# Designing a minibinder for a hemerythrin-like protein

The target is a hemerythrin-like metal-binding protein from Terriglobia.

Target sequence: MTDMPLFKWTKAHAVFVNEVDAQHQNLFRMADELHRAILGGADTARTLELLKALIAAAEDHFTYEERLMRASEYAAYPWHKQQHDTVRKRAAQFVPRIESGEGEAAILLLEFLSGWLKDHTSLTDRMLGAHLRNYYRLRSLAS

Starting binder sequence: DEDKMSKEELEKIFKEMKKTLKKMKKEALEEIKKAGDPEEKKKTKKKAKKELEDLKDAFVSFFDFLEGGEEFIEEIEKLVKEIIEELEEQ

Every structure and binding effect described here is computed, and none is measured.

## The end of binder helix 2 and its neighbours

Step 1 makes the edits F62L and F65M. With both in place, predicted binding is far weaker than for the parent, the best design so far. Binder Phe62 rests on target Met127 and Ala130, whereas leucine reaches only Met127. Binder Phe65 lies against target Asn134, which methionine just grazes, and binder Glu16 loses contact with target Leu123. The aromatic rings probably cover this surface better, though the cost cannot be divided between the edits.

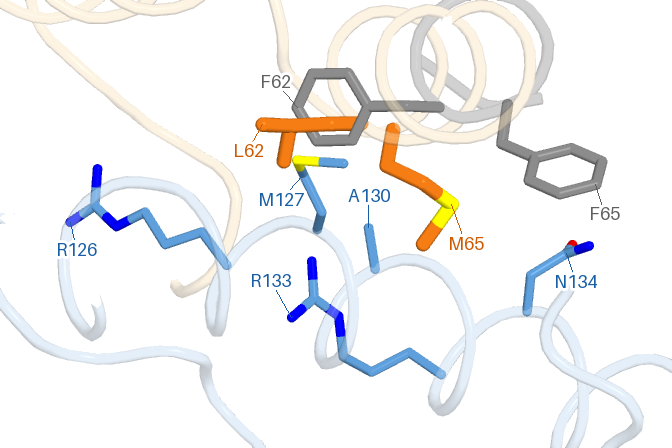
F62L and F65M near target Met127, Ala130 and Asn134, with old side chains in gray, new ones in orange and target residues in blue. Throughout, dashed lines are the polar contacts of just the one model drawn; the text follows the consensus of the predictions, so the two can differ.

Step 2 tries E16Y in binder helix 1. After this edit, the binder is expected to bind more loosely. Tyrosine sits against target Leu123 just as glutamate does, and binder Phe59 gains contact with target Trp79. These contacts do not explain the decline.

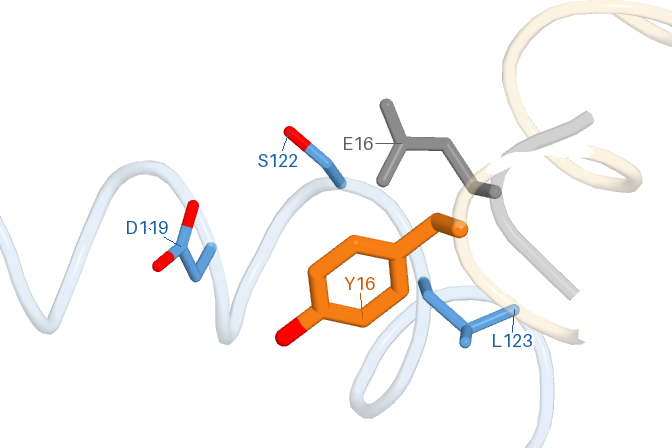
E16Y beside target Asp119, Ser122 and Leu123.

## The N-terminal loop and the edges of the site

Step 3 combines E2Q and D57E. With these installed, the design is predicted to be an equivalent binder, and the parent stays. In the binder's loop, Glu2 lies on target Phe16, while glutamine moves to target Arg133, and binder Asp3 loses its salt bridge to that arginine. In helix 2, Asp57 has no steady partner, but the longer glutamate reaches target Ala75. Either the changes offset each other or these contacts matter little.

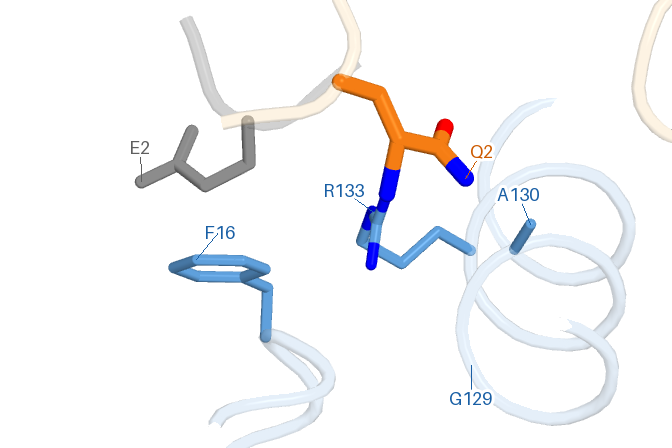
E2Q with target Phe16, Ala130 and Arg133.

Step 4 pairs M17L with F65Y. Against the target, they make for an essentially unchanged binder in the prediction. Binder Tyr65 keeps target Asn134, adds Ala130 and hydrogen bonds to Arg133, while binder Phe62 picks up target Arg126. In helix 1, however, Met17 covers target Leu123 and Met127, whereas leucine only brushes Leu123, and binder Glu16 slips off that residue. Gains on one helix may balance losses on the other.

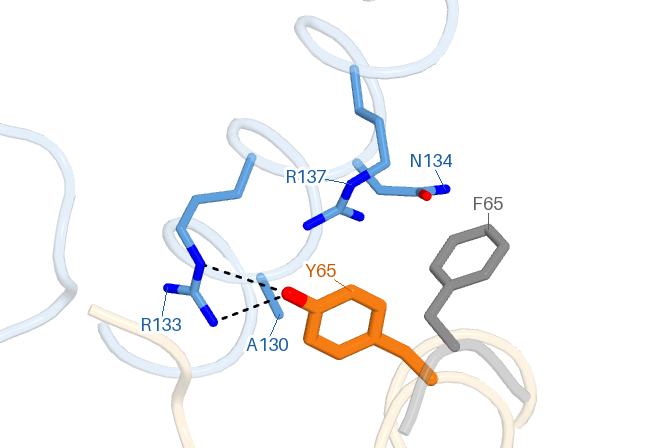
F65Y near target Ala130, Arg133, Asn134 and Arg137.

Step 5 brings in D3E and D57K. Swapped into the parent, they leave modelled binding about where it is. Binder Asp3 forms salt bridges with target Arg133 and Arg137, and glutamate keeps only the one to Arg133. Binder Glu2 leaves target Phe16, and Lys57 skims target Ala75. As in step 3, the loop's exact pairings seem dispensable, perhaps because exposed salt bridges compete with water.

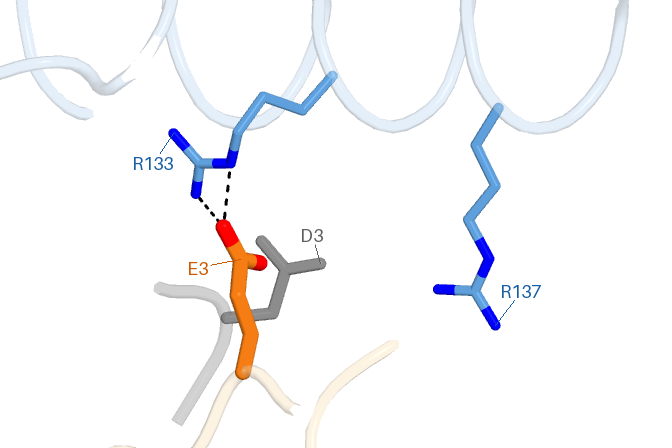
D3E with target Arg133 and Arg137.

Step 6 is D57W. With it in place, computed binding is weaker than for the parent. Tryptophan settles against target Ala75, where aspartate has no lasting contact. Since glutamate and lysine appear tolerated here, a large hydrophobic ring may be too poorly buried by one alanine to be useful.

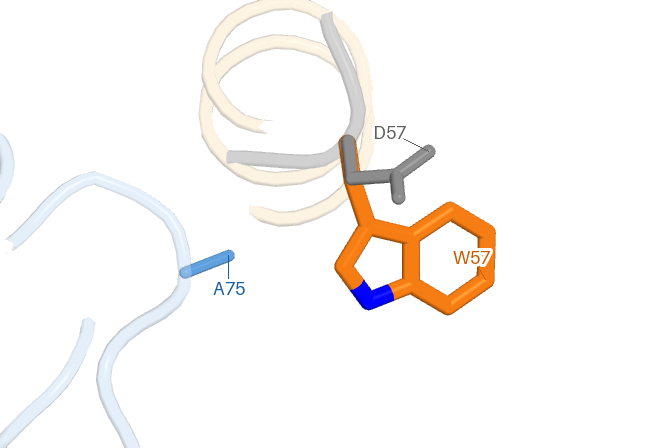
D57W beside target Ala75.

## The face of binder helix 2

Step 7 combines D54G and F62Y. After these edits, the binder is predicted to bind tighter, and this design becomes the parent. Tyr62 keeps phenylalanine's contacts with target Met127 and Ala130 and extends to Leu123 and Arg126. A ring with a polar tip plausibly suits a hydrophobic patch bordered by arginine.

Binder Asp54 only grazes target Ala75. Glycine lightly touches both Ala75 and Ala76, and binder Glu51 now meets target Pro78, suggesting a closer approach. The gain comes despite binder Glu16, Met17 and Phe65 leaving target Leu123, Met127 and Asn134, respectively. This step alone cannot assign credit to either edit.

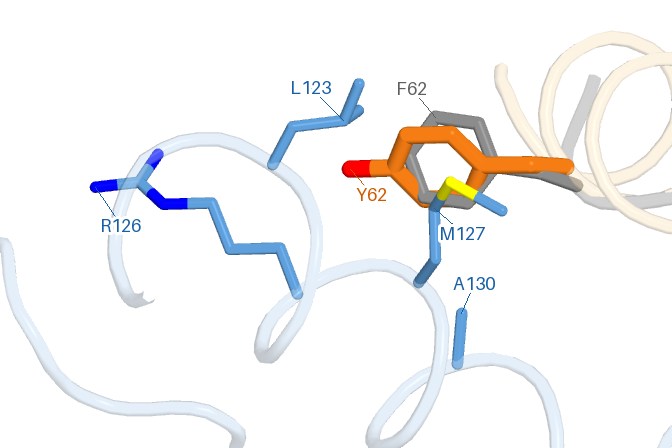
F62Y among target Leu123, Arg126, Met127 and Ala130.

Step 8 tries T20I with Y62V. With both installed, the design is expected to be a far inferior binder. In the parent, binder Thr20 rests on target Trp79 and Tyr62 spans the patch around target Met127. The variant cannot be placed reliably on the target, so its contacts are unknown. Valine is short and a poor helix former, making it a plausible cause, though the edits are not separated here.

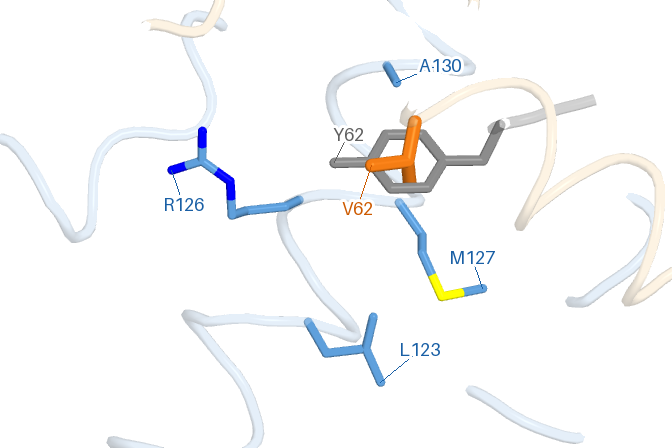
Y62V with target Leu123, Arg126, Met127 and Ala130.

Step 9 is A58E. Against the target, it makes for a worse binder in the model. Binder Ala58 sits on target Ala76. Glutamate adds Tyr74 and Ala75 in the same loop and hydrogen bonds to the Ala75 backbone. Binder Ile13 gains target Arg126, while Phe65 loses the contact it has in this parent with target Ala130. Pressing a charged group into a snug, largely nonpolar spot probably costs more than the new contacts return.

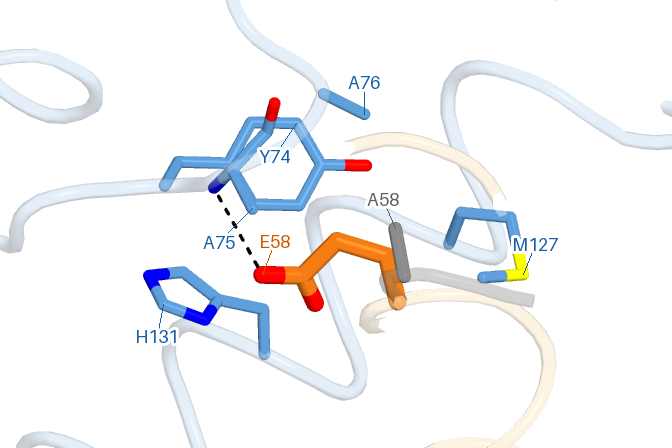
A58E near target Tyr74, Ala75 and Ala76.

## Around target Trp79 and Met127

Step 10 pairs T20I with K43A. Swapped into the parent, they do not appreciably alter predicted binding, and neither is kept. Isoleucine lies on target Trp79 as threonine does, and binder position 43 has no steady partner before or after. Target Leu123 gains binder Glu16 and loses Phe59. The apparent tolerance for Ile20 points to Y62V as the main problem in step 8.

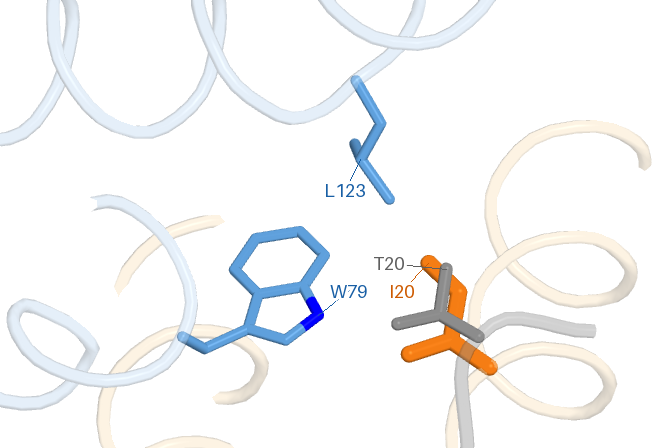
T20I with target Trp79 and Leu123.

Step 11 combines E51L and G54M. With these in place, modelled binding is far weaker than for the parent. Binder Glu51 contacts target Pro78, but leucine finds no stable partner. Met54 takes up Pro78 in place of glycine's light contact with target Ala75 and Ala76. Binder Ala58 also leaves Ala76, although Glu16 regains target Leu123. Bulk at position 54 may hold the helix away from the target loop, but the loss of Glu51 could contribute too.

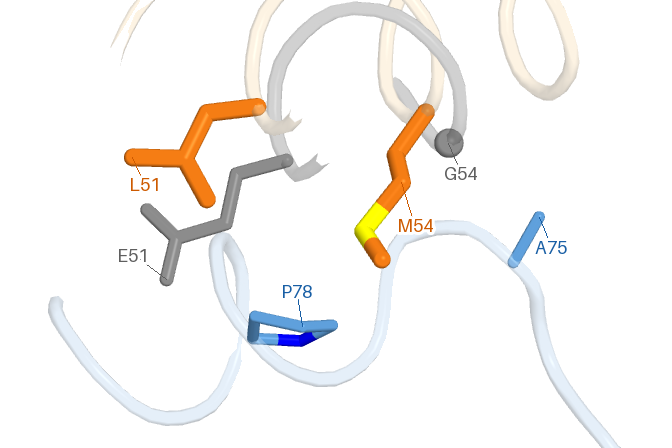
G54M and E51L near target Ala75 and Pro78.

Step 12 makes the reversion Y62F. After it, the binder is expected to bind more loosely. Of the patch that tyrosine covers, phenylalanine keeps only target Met127, and binder Phe65 shifts from target Ala130 back to Asn134. Because Gly54 remains, this isolates a benefit from the tyrosine hydroxyl. It may help seat the ring beside target Arg126, although no hydrogen bond is evident.

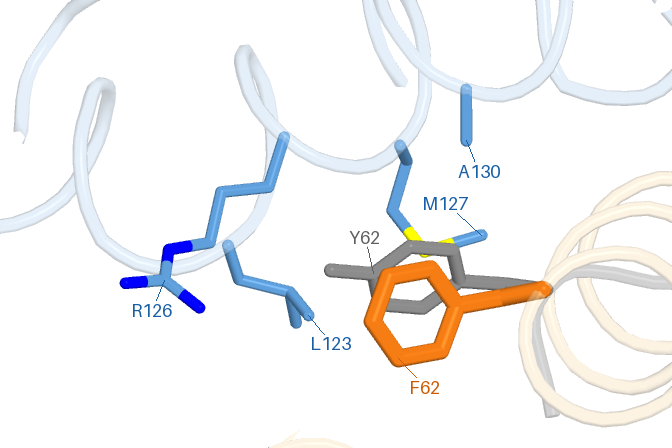
Y62F with target Leu123, Arg126, Met127 and Ala130.

Step 13 tries T20A with F59Y. With both installed, the design is predicted to be an inferior binder. Binder Ala20 still meets target Trp79, with less side chain to offer. Binder Phe59 touches target Leu123 and Met127, whereas tyrosine keeps only Met127, and binder Ala58 gains target Tyr74. A hydroxyl may be unwelcome in this hydrophobic spot, but either edit could be responsible.

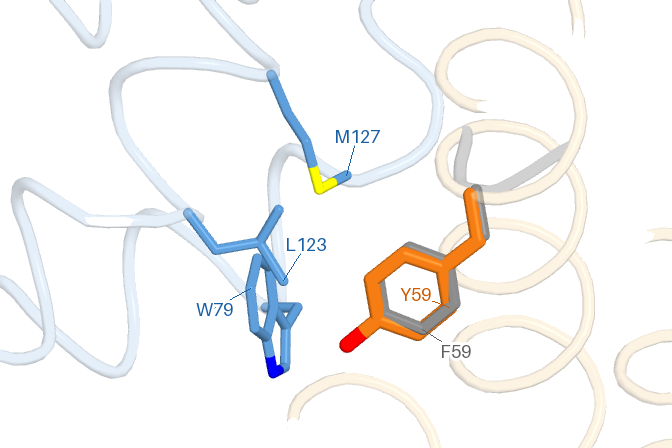
F59Y near target Trp79, Leu123 and Met127.

## Binder helix 1 and the target's Ala75 loop

Step 14 is E16R. Against the target, it makes for a better binder in the prediction, and the design becomes the parent. Binder Glu16 hydrogen bonds to target Ser122. Arginine keeps that bond, adds one to the backbone of target Asp119, and lies against Asp119 and Leu123, while binder Phe59 lets go of Leu123. Its long, flexible chain can cover the leucine and still bring donors to the polar residues, a combination that the tyrosine of step 2 apparently lacks. Replacing a negative charge with a positive one near Asp119 may also help.

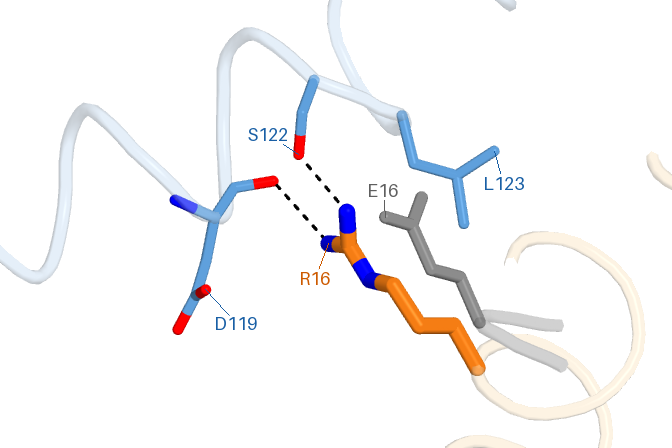
E16R beside target Asp119, Ser122 and Leu123.

Step 15 combines A58E and V60A. Swapped into the parent, they greatly impair computed binding. Glu58 again spreads from target Ala76 to Tyr74 and Ala75, bonding to the Ala75 backbone. Binder position 60 has no steady target contact in either form. Binder Ile13 and Met17 gain target Arg126 and Met127, but Arg16 loses its bond to target Asp119, Tyr62 leaves Leu123 and Phe65 leaves Ala130. The result agrees with step 9, though V60A or the different parent may account for the larger drop.

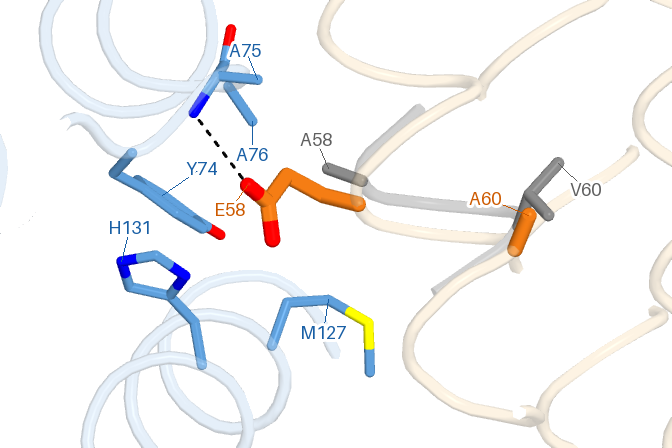
A58E and V60A, with target Tyr74, Ala75, Ala76 and Met127.

Step 16 pairs G54D with F65G. With these in place, predicted binding is far weaker than for the parent. Binder Asp54 grazes target Ala75 and Ala76, as glycine does, and also Pro78, which binder Glu51 no longer contacts. Gly65 gives up phenylalanine's hold on target Ala130 and may loosen the helix. Binder Arg16 trades its earlier hydrogen bonds for contact with target Ser122 and a bond to its backbone, and Ile13 gains target Arg126. Both edits are plausible causes, so the value of Gly54 itself remains uncertain.

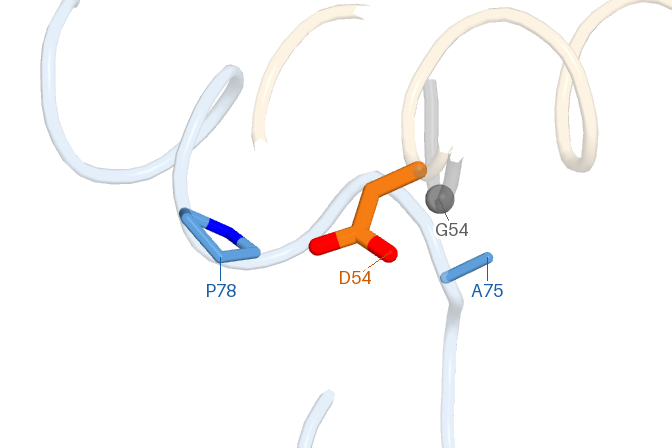
G54D near target Ala75 and Pro78.

Step 17 combines E2Y and G54W. After these edits, the binder is expected to bind far more loosely. In this parent, binder Glu2 lies on target Phe16 and forms a salt bridge with Arg133. Tyrosine instead rests on target Ala130 and Arg133 and hydrogen bonds to Asn134. Binder Trp54 reaches target Pro78 and Trp79, away from the alanines that glycine skims, and the whole binder shifts.

Binder Asp1 and Asp3 gain salt bridges to target Arg133 and Arg137, and Met17 regains target Met127. However, Thr20 leaves target Trp79, Glu51 leaves Pro78 and Arg16 loses its bond to Asp119. As in step 11, bulk at position 54 may displace the binder, though it is not tested alone.

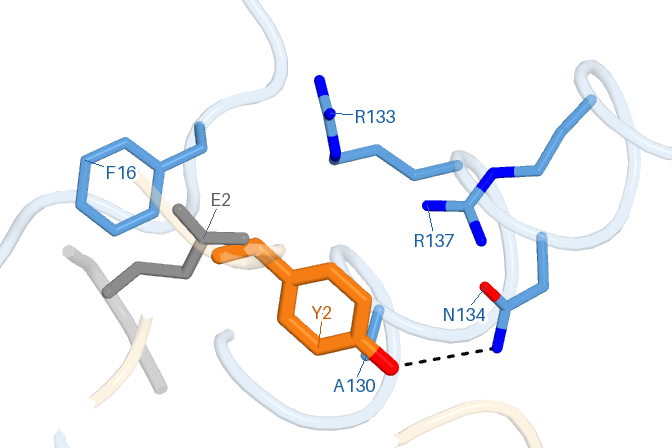
E2Y with target Phe16, Ala130, Arg133 and Asn134.

## What the target wants from a binder

The best design is the one from step 14, carrying E16R, D54G and F62Y. It is predicted to bind far better than the starting design, and its interface is modelled with confidence.

Final binder sequence: DEDKMSKEELEKIFKRMKKTLKKMKKEALEEIKKAGDPEEKKKTKKKAKKELEGLKDAFVSYFDFLEGGEEFIEEIEKLVKEIIEELEEQ

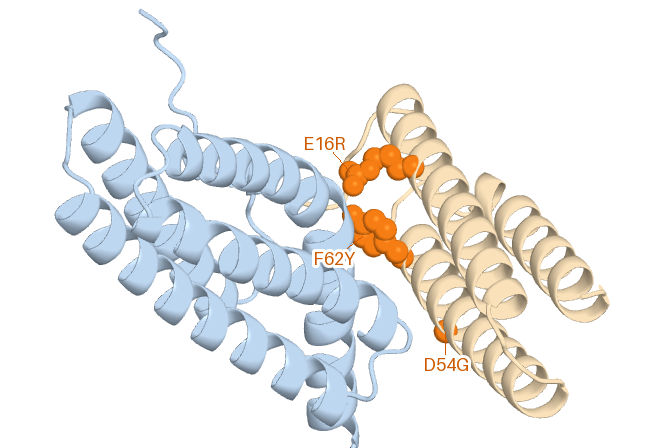
The final complex, with the target in pale blue, the binder in pale orange and side chains that differ from the start as orange spheres.

The predictions most clearly favor tyrosine at binder position 62, spanning target Leu123, Arg126, Met127 and Ala130, and arginine at position 16, covering target Leu123 while hydrogen bonding to Asp119 and Ser122. Each is supported by a single-edit comparison.

Around these, the modelled interface is largely nonpolar. Binder Met17 meets target Leu123, Phe59 bridges Trp79 and Met127, and Thr20 and Leu55 rest on Trp79, with isoleucine apparently acceptable at 20. An aromatic ring seems preferred at position 65, by target Ala130. Facing the target's Ala75 loop, the predictions favor alanine at 58 and, less certainly, glycine at 54, with Glu51 against target Pro78. The binder's N-terminal loop tolerates conservative edits.

They disfavor phenylalanine at 62, tyrosine at 16, glutamate at 58 and tryptophan at 57. Paired edits also caution against aliphatic residues at 62, bulk at 54, glycine at 65 and the combination of Ala20 with Tyr59. Extra contacts are not enough: several variants add them at the edges, lose others elsewhere and are predicted to bind worse.